# Shaping a minibinder for a DUF4440 protein

The target is a bacterial protein containing a DUF4440 domain. Its binding site combines a hydrophobic patch bordered by charges, a proline-rich loop, and short loops with exposed backbone.

Target sequence: MDQDALTDAPTDAVITAERALLDPATRSDRSRVAALLDDDFREIGASGRLFDRAAIIDALAAERPAPADGPAPEAVPAPIPAPIPVHRELDELVATRIADDLVLLTYRLRGPGGVSRRSSLWRLTAQGPRIAFHQGTPAPDEA

Starting binder, 92 residues: MRRRRRRRRFSEEEEEFLEEAVRLLEEVFEEMEEHAERNEVSEELREEAREYRRAYYELLQKYNTGENEDYYFGFEDLLQDAQRFLVVMMKS

Folding the sequences together gives this model.
């Protein structure tokens, strides 16, 4: 059933939240990430491994902060290297309200590390959108 | 050796990304190894760690031979998954 009569505001909030999860500053802030993840969040990694909410939060929180300008202090003891600071372009974005409280988001992500197509399922809650599922698929022929 | 496609030229930005991703993957694998040396890690998780390293060596070999199609599949994706797996292993 086509639901195109509903407002754009919840969909805009979903798109904003997806972009926030791609932002390194958000990804390193555990409370902000936790606020965006549904209680039952799951992600399938490119290797095919399933990661649950706790694994994602712990991994993002374990990333070293990006290096600051100037002389670096001694290394912070964190097991995961800081993300490579690259610009990624997000295009071909389609947001579909598939139920009163669910938005399916699909898009293409392009950057120097390659091209992938991404799918996210977002639940609309009174406290804002919360992502319930994410999976990226490499798109080599589009690189 | 069998060639399906010629390697396209990489931009300076792509080369810089790949060099850094390789450096970071080496760090992640060193952390996996150090953790497994000091701690009780199940054989299942140890085998999974070896699978990530095999995938990395295959990708690196393909990059070095110039087989463009095969290696683009991986350095960023492999880095992300390996990093997440490292934390899973450390919390096991």
């Amino acid at each position: 059933m086509d639901q195109d009569a509903l407002t754009d505001a919840p969909t805009d909030a979903v798109i904003t939240a997806e972009r926030a999860l791609l932002d390194p500053a958000t990804r390193s802030d555990r409370s902000r990430v936790a606020a965006l993840l549904d209680d039952d969040f799951r992600e399938i990694g490119a290797s095919g491994r399933l990661f649950d909410r706790a694994a994602i939060i712990d991994a993002l929180a374990a990333e070293r902060p990006a290096p600051a300008d100037g002389p670096a202090p001694e290394a912070v003891p964190a097991p995961i290297p800081a993300p490579i600071p690259v610009h990624r372009e997000l295009d071909e974005l389609v947001a579909t309200r598939i139920a009163d409280d669910l938005v399916l988001l699909t898009y293409r992500l392009r950057g120097p590390g390659g091209v992938s197509r991404r799918s996210s399922l977002w639940r609309l809650t009174a406290q804002g959108p919360r992502i319930a599922f994410h999976q990226g698929t490499p798109a080599p022929d589009e690189a | 050796m069998r060639r399906r496609r010629r390697r396209r030229r990489f931009s300076e930005e792509e080369e810089e990304f790949l060099e850094e991703a390789v450096r970071l993957l080496e760090e992640v694998f060193e952390e996996m190894e150090e953790h497994a040396e000091r701690n009780e890690v199940s054989e299942e998780l140890r085998e999974e760690a070896r699978e990530y390293r095999r995938a990395y060596y295959e990708l690196l070999q393909k990059y070095n031979t110039g087989e463009n199609e095969d290696y683009y599949f991986g350095f960023e994706d492999l880095l992300q998954d390996a990093q997440r797996f490292l934390v899973v292993m450390m919390k096991s």

The binder has three helices, and the third supplies most of the interface. Each variant applies several swaps to the parent sequence, meaning the best design so far. All structures and binding effects described here come from computational prediction, not from laboratory measurement.

## Variant 1

Does the E14D/Y72L/L79V/R84K variant hold on to the target more tightly?

Prediction: Seemingly not; its grip loosens. Binder Lys84 keeps arginine's salt bridge to target Glu43, and Val79 settles against target Ile84. Binder Asp14 trades packing on target Pro112 for a hydrogen bond to the Gly113 backbone, while binder position 72 loses a faint contact. These small changes do not clearly explain the decline, and the parent sequence stays.

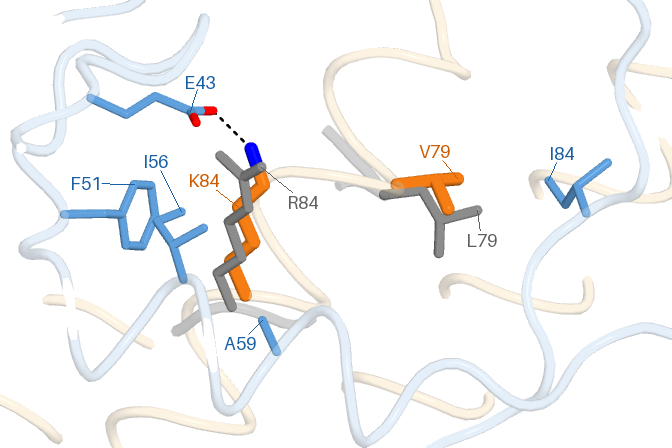
R84K and L79V near target Glu43, Phe51 and Ile84, with old side chains gray, new ones orange and target residues blue. Here and below, any dashes link polar atoms that lie close in one sampled model; some don't hold up in repeat predictions, and the text doesn't count them.

## Variant 2

E48D/D81L/R84D/F85E: keep or toss, binding-wise?

Prediction: Toss; modelled binding worsens sharply, and no reliable pose emerges. In the parent sequence, Asp81 hydrogen-bonds to target Ala46 and Ser47, which a leucine side chain cannot do. R84D also puts a negative charge where the binder faced target Glu43. Either could be responsible.

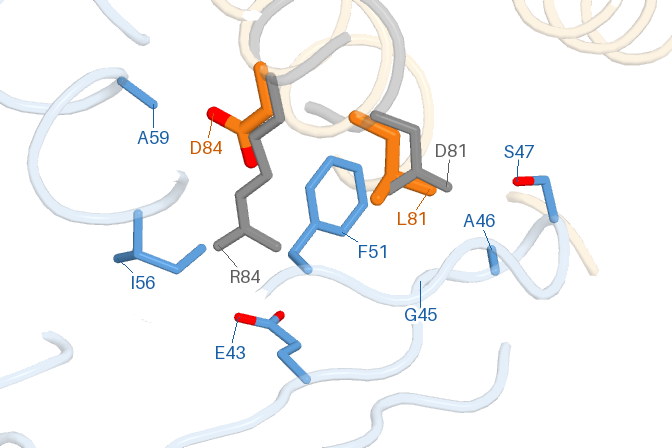
D81L and R84D with target Glu43, Ala46, Ser47 and Phe51.

## Variant 3

After F73H/R84K/L86Y/M90A, how well does this binder bind?

Prediction: Probably about as well as before, so nothing carries forward. Binder His73 loses phenylalanine's packing against target Pro138, while Tyr86 gains contact with target Pro77 and Ile80. Binder Lys84 again preserves the salt bridge. The gains and losses may cancel.

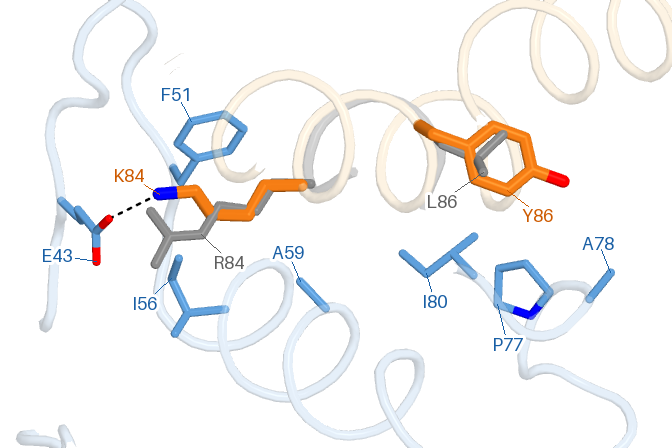
R84K and L86Y with target Glu43, Phe51, Pro77 and Ile80.

## Variant 4

Does the R4M/A21L/F85L/M89I variant grip the target more tightly?

Prediction: Seemingly not; its grip loosens greatly. Binder Leu85 still rests against target Arg49, and the other swapped residues make little or no contact. Elsewhere, however, binder Leu24 leaves target Ile84 and binder Val88 leaves target Phe51. The damage may be indirect, through altered packing of the binder's helices.

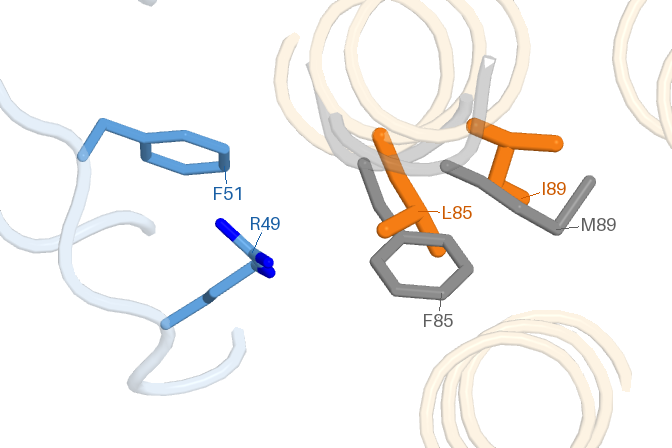
F85L and M89I with target Arg49 and Phe51.

## Variant 5

A21G/Y52Q/R84I/V88F: keep or toss?

Prediction: Toss; expected binding is much worse. Binder Ile84 still covers the hydrophobic patch but has no charge to pair with target Glu43. Binder Gln52 loses tyrosine's hydrogen bond to target Ser47, and the bulkier Phe88 loses valine's contact with target Phe51. These losses plausibly add up.

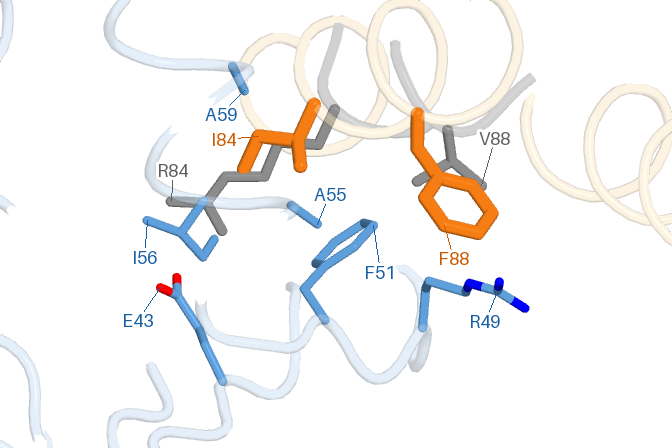
R84I and V88F with target Glu43, Arg49, Phe51 and Ala55.

## Variant 6

After V28I/Y72L/F73Q/Q83F, how well does this binder bind?

Prediction: Probably better than before, and all four swaps enter the parent sequence. Where binder Phe73 lay against target Pro138, Gln73 hydrogen-bonds to the backbone of target Gly114 and Val115, and its own backbone bonds to target Gly113. An amide suits exposed backbone because it can both donate and accept hydrogen bonds.

Binder Phe83 extends glutamine's contact with target Ile80 to Ala59, Ala62, Glu63 and Pro81, bridging a helix and the proline-rich loop. Both changes look helpful, though neither is tested alone.

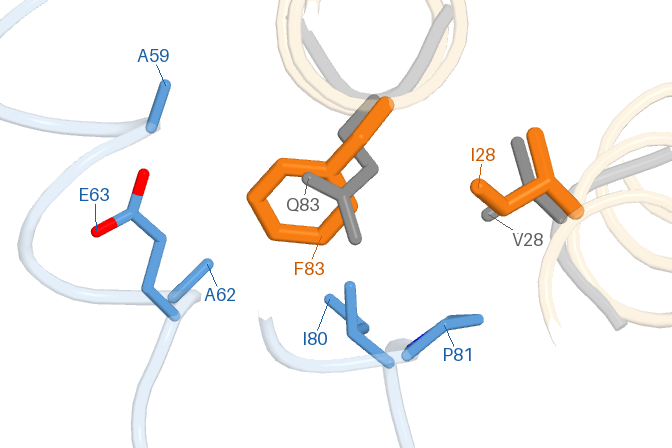
Q83F and V28I with target Ala59, Ala62, Glu63, Ile80 and Pro81.

## Variant 7

Does the L24M/E48D/D77E/K91I variant hold on more tightly?

Prediction: Seemingly not; its hold is far weaker. Binder Asp48 retains the salt bridge to target Arg49, and Met24 adds contact with target Pro83. However, the shorter Asp48 stops packing along that arginine, and binder Ile91 loses lysine's salt bridge to target Asp58. These losses may explain part of the drop.

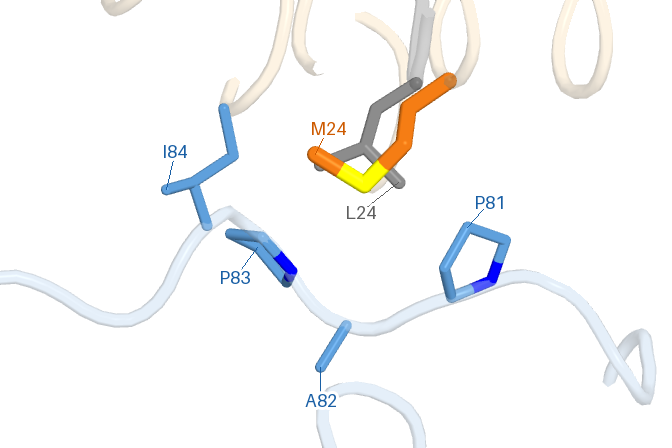
L24M with target Pro81, Ala82, Pro83 and Ile84.

## Variant 8

E14H/E31Y/E48D/K91Y: keep or toss, binding-wise?

Prediction: Toss; computed binding falls steeply. The binder adopts a different pose, with Tyr31 against target Ile98 and Tyr91 hydrogen-bonded to target Thr106. The salt bridges from binder positions 48 and 91 vanish, and the new contacts apparently cannot make up for the original arrangement.

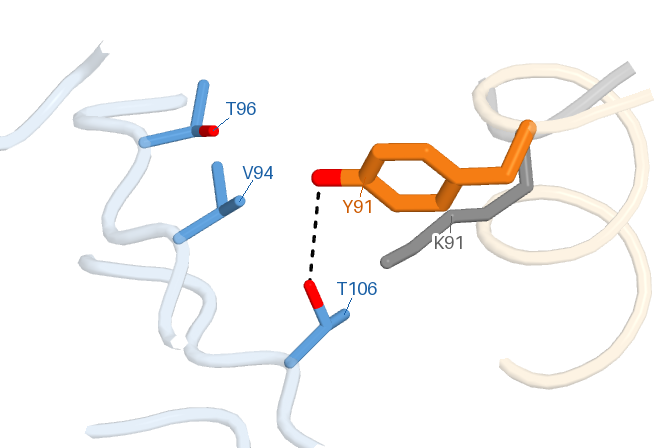
K91Y near target Val94, Thr96 and Thr106, with the old binder laid onto the new pose.

## Variant 9

After F17W/E20P/L45M/K91Y, how well does this binder bind?

Prediction: Probably far less well than before, with no dependable placement on the target. Binder Glu20, which touched target Ile84, sits in the first helix, where proline would disrupt backbone hydrogen bonding. K91Y also removes the charge that paired with target Asp58. Both are plausible causes.

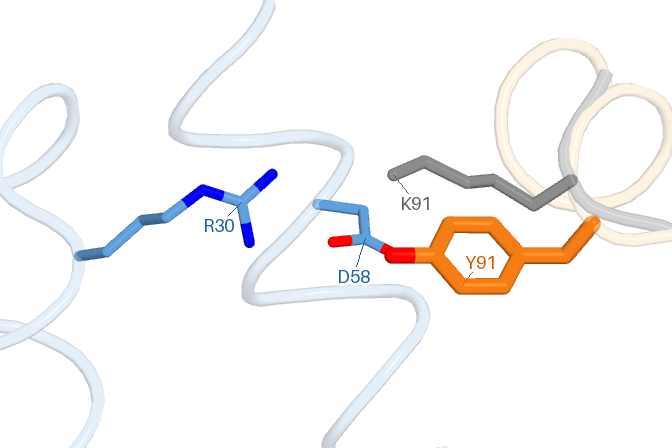
K91Y near target Arg30 and Asp58, with the variant laid onto the parent's pose.

## Variant 10

Does the E13D/I28V/E48K/Q73E variant hold the target more firmly?

Prediction: Seemingly not; its grip is much looser, and its pose is uncertain. Binder Lys48 would face target Arg49 with a like charge. Binder Glu73 lacks glutamine's side-chain hydrogen-bond donor, so it may fit the target backbone at Gly114 and Val115 poorly.

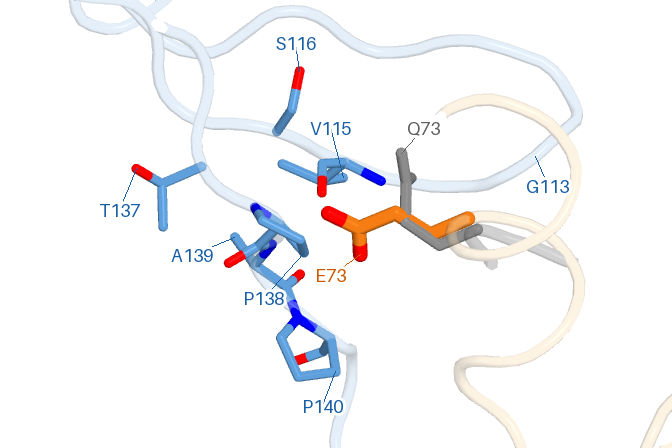
Q73E near target Gly113, Val115 and Pro138, overlaid on the parent's pose.

## Variant 11

L45Q/E76G/R84P/V87I: keep or toss?

Prediction: Toss; modelled binding worsens greatly, leaving no convincing complex. The swaps remove binder Glu76 and Arg84, the salt-bridge partners of target Arg88 and Glu43. Glycine and proline are also poor helix formers and may destabilize the main binding helix.

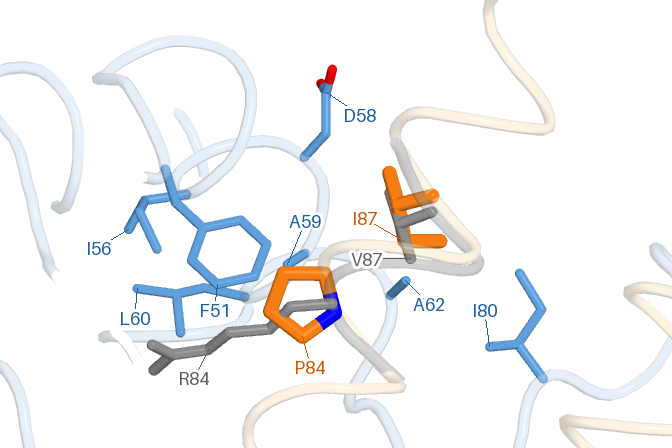
R84P and V87I near target Phe51, Asp58 and Ala59, overlaid on the parent's pose.

## Variant 12

After R6N/G74Y/R84K/M90I, how well does this binder bind?

Prediction: Probably better than before, so this becomes the parent sequence. Binder Gly74 made no lasting contact, whereas Tyr74 lies against target Pro138 and Pro140. Aromatic rings pack well on prolines, and replacing glycine may steady the helix.

Binder Lys84 keeps the bridge to target Glu43 without arginine's close approach to the positive target Arg27, although binder Lys91 loses its bridge to target Asp58. R84K also appears in variants that do not improve, making Tyr74 an appealing but unproven explanation.

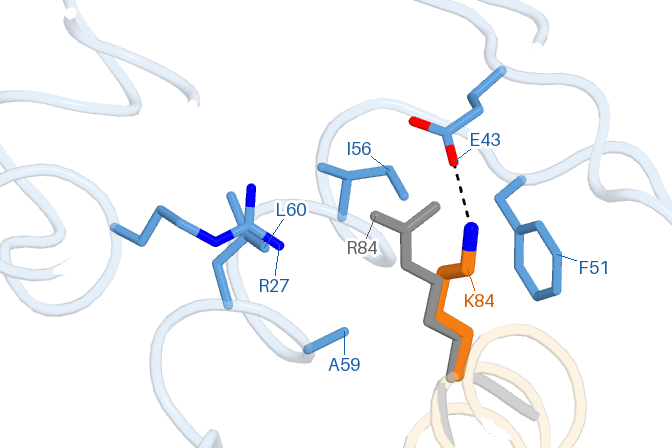
R84K with target Arg27, Glu43, Phe51 and Ala59.

## Variant 13

Does the E31A/D70F/Y71N/F83R variant hold on more tightly?

Prediction: Seemingly not; its grip loosens. Binder Arg83 hydrogen-bonds to the backbone of target Ala62 and Pro81 but packs less broadly than phenylalanine. Binder Phe70 loses aspartate's contact with target Pro140. The added hydrogen bonds may not repay the lost packing.

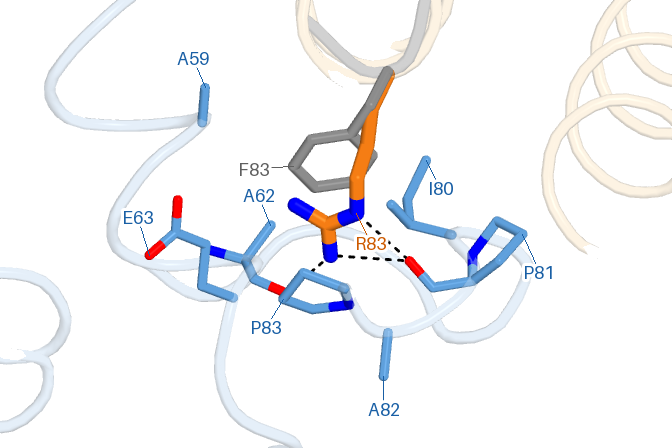
F83R with target Ala59, Ala62, Ile80, Pro81 and Pro83.

## Variant 14

L24I/E48S/E76A/V87I: keep or toss, binding-wise?

Prediction: Toss; expected binding worsens. Uncharged binder Ser48 and Ala76 give up the salt bridges to target Arg49 and Arg88, and Ile24 loses leucine's contacts with target Pro81 and Pro83. Binder Ile87 newly reaches target Ala62, apparently too little to compensate.

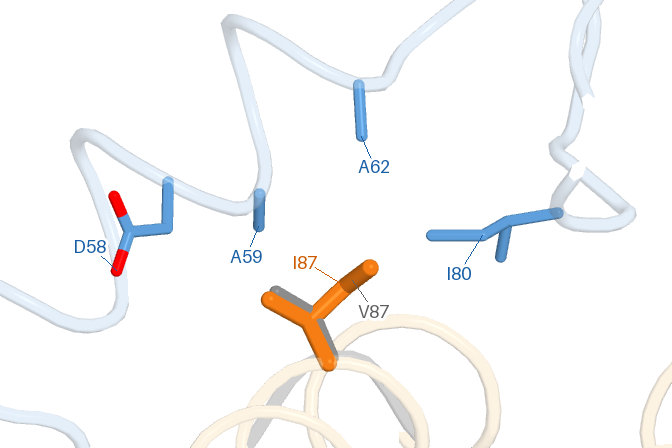
V87I with target Asp58, Ala59, Ala62 and Ile80.

## Variant 15

After E13L/F17T/D81T/F83I, how well does this binder bind?

Prediction: Probably much less well, and it cannot be placed with confidence. Binder Thr81 lacks the carboxylate that gripped target Ala46 and Ser47. The binder also loses the rings that covered target Pro112 and the proline-rich loop, so several anchors probably weaken together.

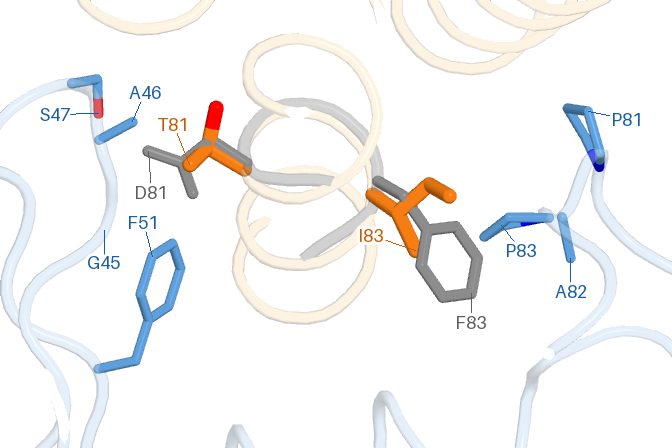
F83I and D81T near target Ala46, Ser47 and Pro81, overlaid on the parent's pose.

## Variant 16

Does the D77F/Q80V/V87Y/K91S variant grip the target more tightly?

Prediction: Seemingly not; its grip loosens greatly. Binder Phe77 reaches beyond target Ala46 to residues including Ser116, Arg118 and Pro138. Meanwhile, binder Tyr87 loses valine's contact with target Asp58, and binder Glu27 and Ile28 leave target Pro81. The added bulk may unseat the first helix.

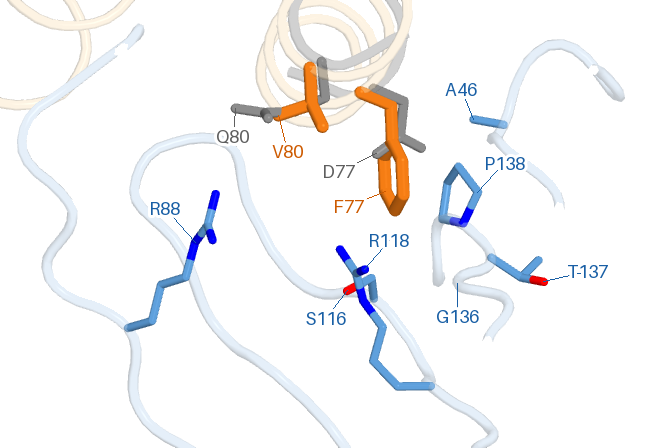
D77F and Q80V with target Ala46, Arg88, Arg118 and Pro138.

## Variant 17

L24K/E76Q/Q80L/V87A: keep or toss?

Prediction: Toss; computed binding is far worse. The pose shifts, binder Gln76 loses the salt bridge to target Arg88, and the small Ala87 no longer reaches target Asp58 or Ala59. Binder Lys24 covers less of the proline-rich loop than leucine. A new bridge from binder Asp77 to target Arg118 seems insufficient to offset these losses.

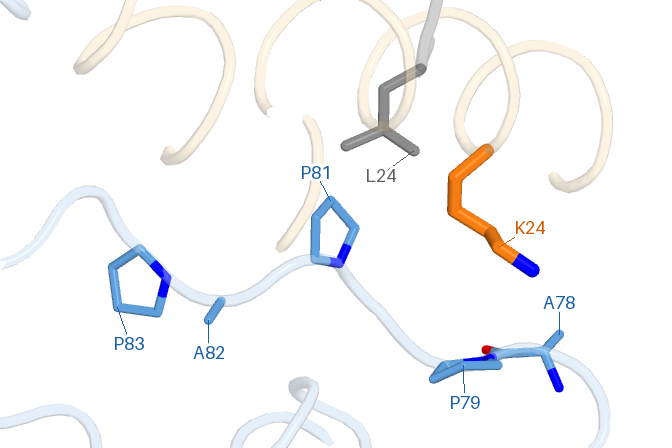
L24K with target Ala78, Pro81, Ala82 and Pro83.

## Variant 18

After D70W/D81V/F83L/V88A, how well does this binder bind?

Prediction: Probably far less well, with no trustworthy pose. The side chain of binder Val81 cannot hydrogen-bond to target Ala46 or Ser47. Binder Leu83 and Ala88 offer less surface to the target's proline-rich loop and Phe51, so both polar and nonpolar losses may contribute.

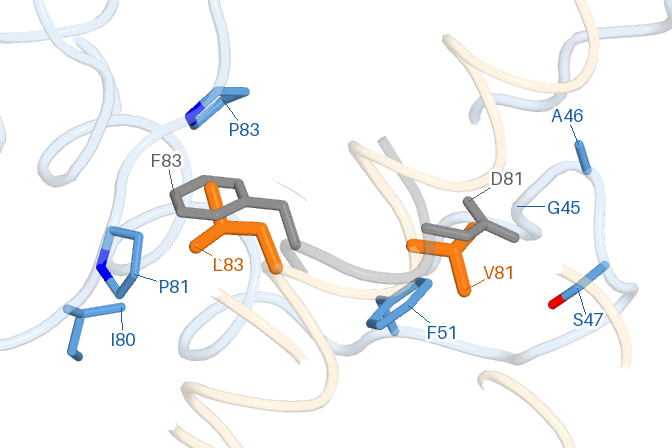
F83L and D81V near target Ala46, Ser47, Ile80 and Pro81, overlaid on the parent's pose.

## What this target wants

The best design is variant 12, which carries R6N/V28I/Y72L/F73Q/G74Y/Q83F/R84K/M90I. It is predicted to bind far better than the starting binder, with a confidently modelled interface.

Final sequence: MRRRRNRRRFSEEEEEFLEEAVRLLEEIFEEMEEHAERNEVSEELREEAREYRRAYYELLQKYNTGENEDYLQYFEDLLQDAFKFLVVMIKS

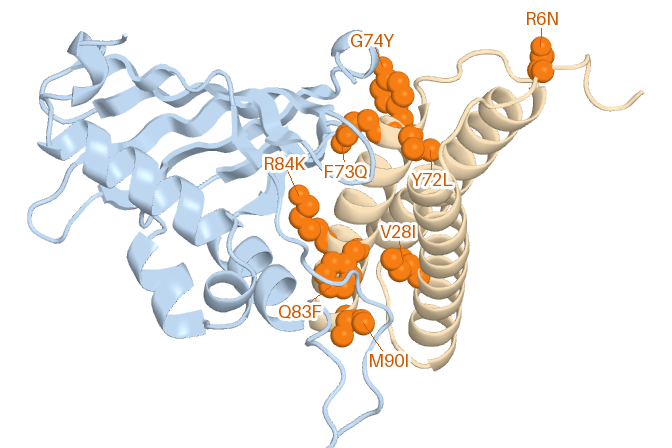
The final complex, with the target pale blue, the binder pale orange and side chains that differ from the start as orange spheres.

Because the swaps come in groups, lessons about single positions remain inferences. The predictions favor an intact third helix with polar side chains facing exposed backbone: binder Asp81 at target Ala46 and Ser47, and binder Gln73 along target Gly113 to Val115.

They also favor rings against prolines, with binder Tyr74 on target Pro138 and Pro140, and binder Phe83 between the target's helix and proline-rich loop. Aliphatic binder residues complete the packing: Leu24, Ile28 and Ile90 on that loop, Val87 on target Ala59, and Val88 on target Phe51.

Around this packing, the favored charges are complementary. Binder Glu48 and Glu76 meet target Arg49 and Arg88, binder Lys84 or Arg84 meets target Glu43, and binder Lys91 lies beside target Asp58.

The predictions argue against replacing binder Asp81, removing or reversing those charges, introducing proline or glycine into the helices, and adding bulk that wins local contacts at the expense of packing elsewhere.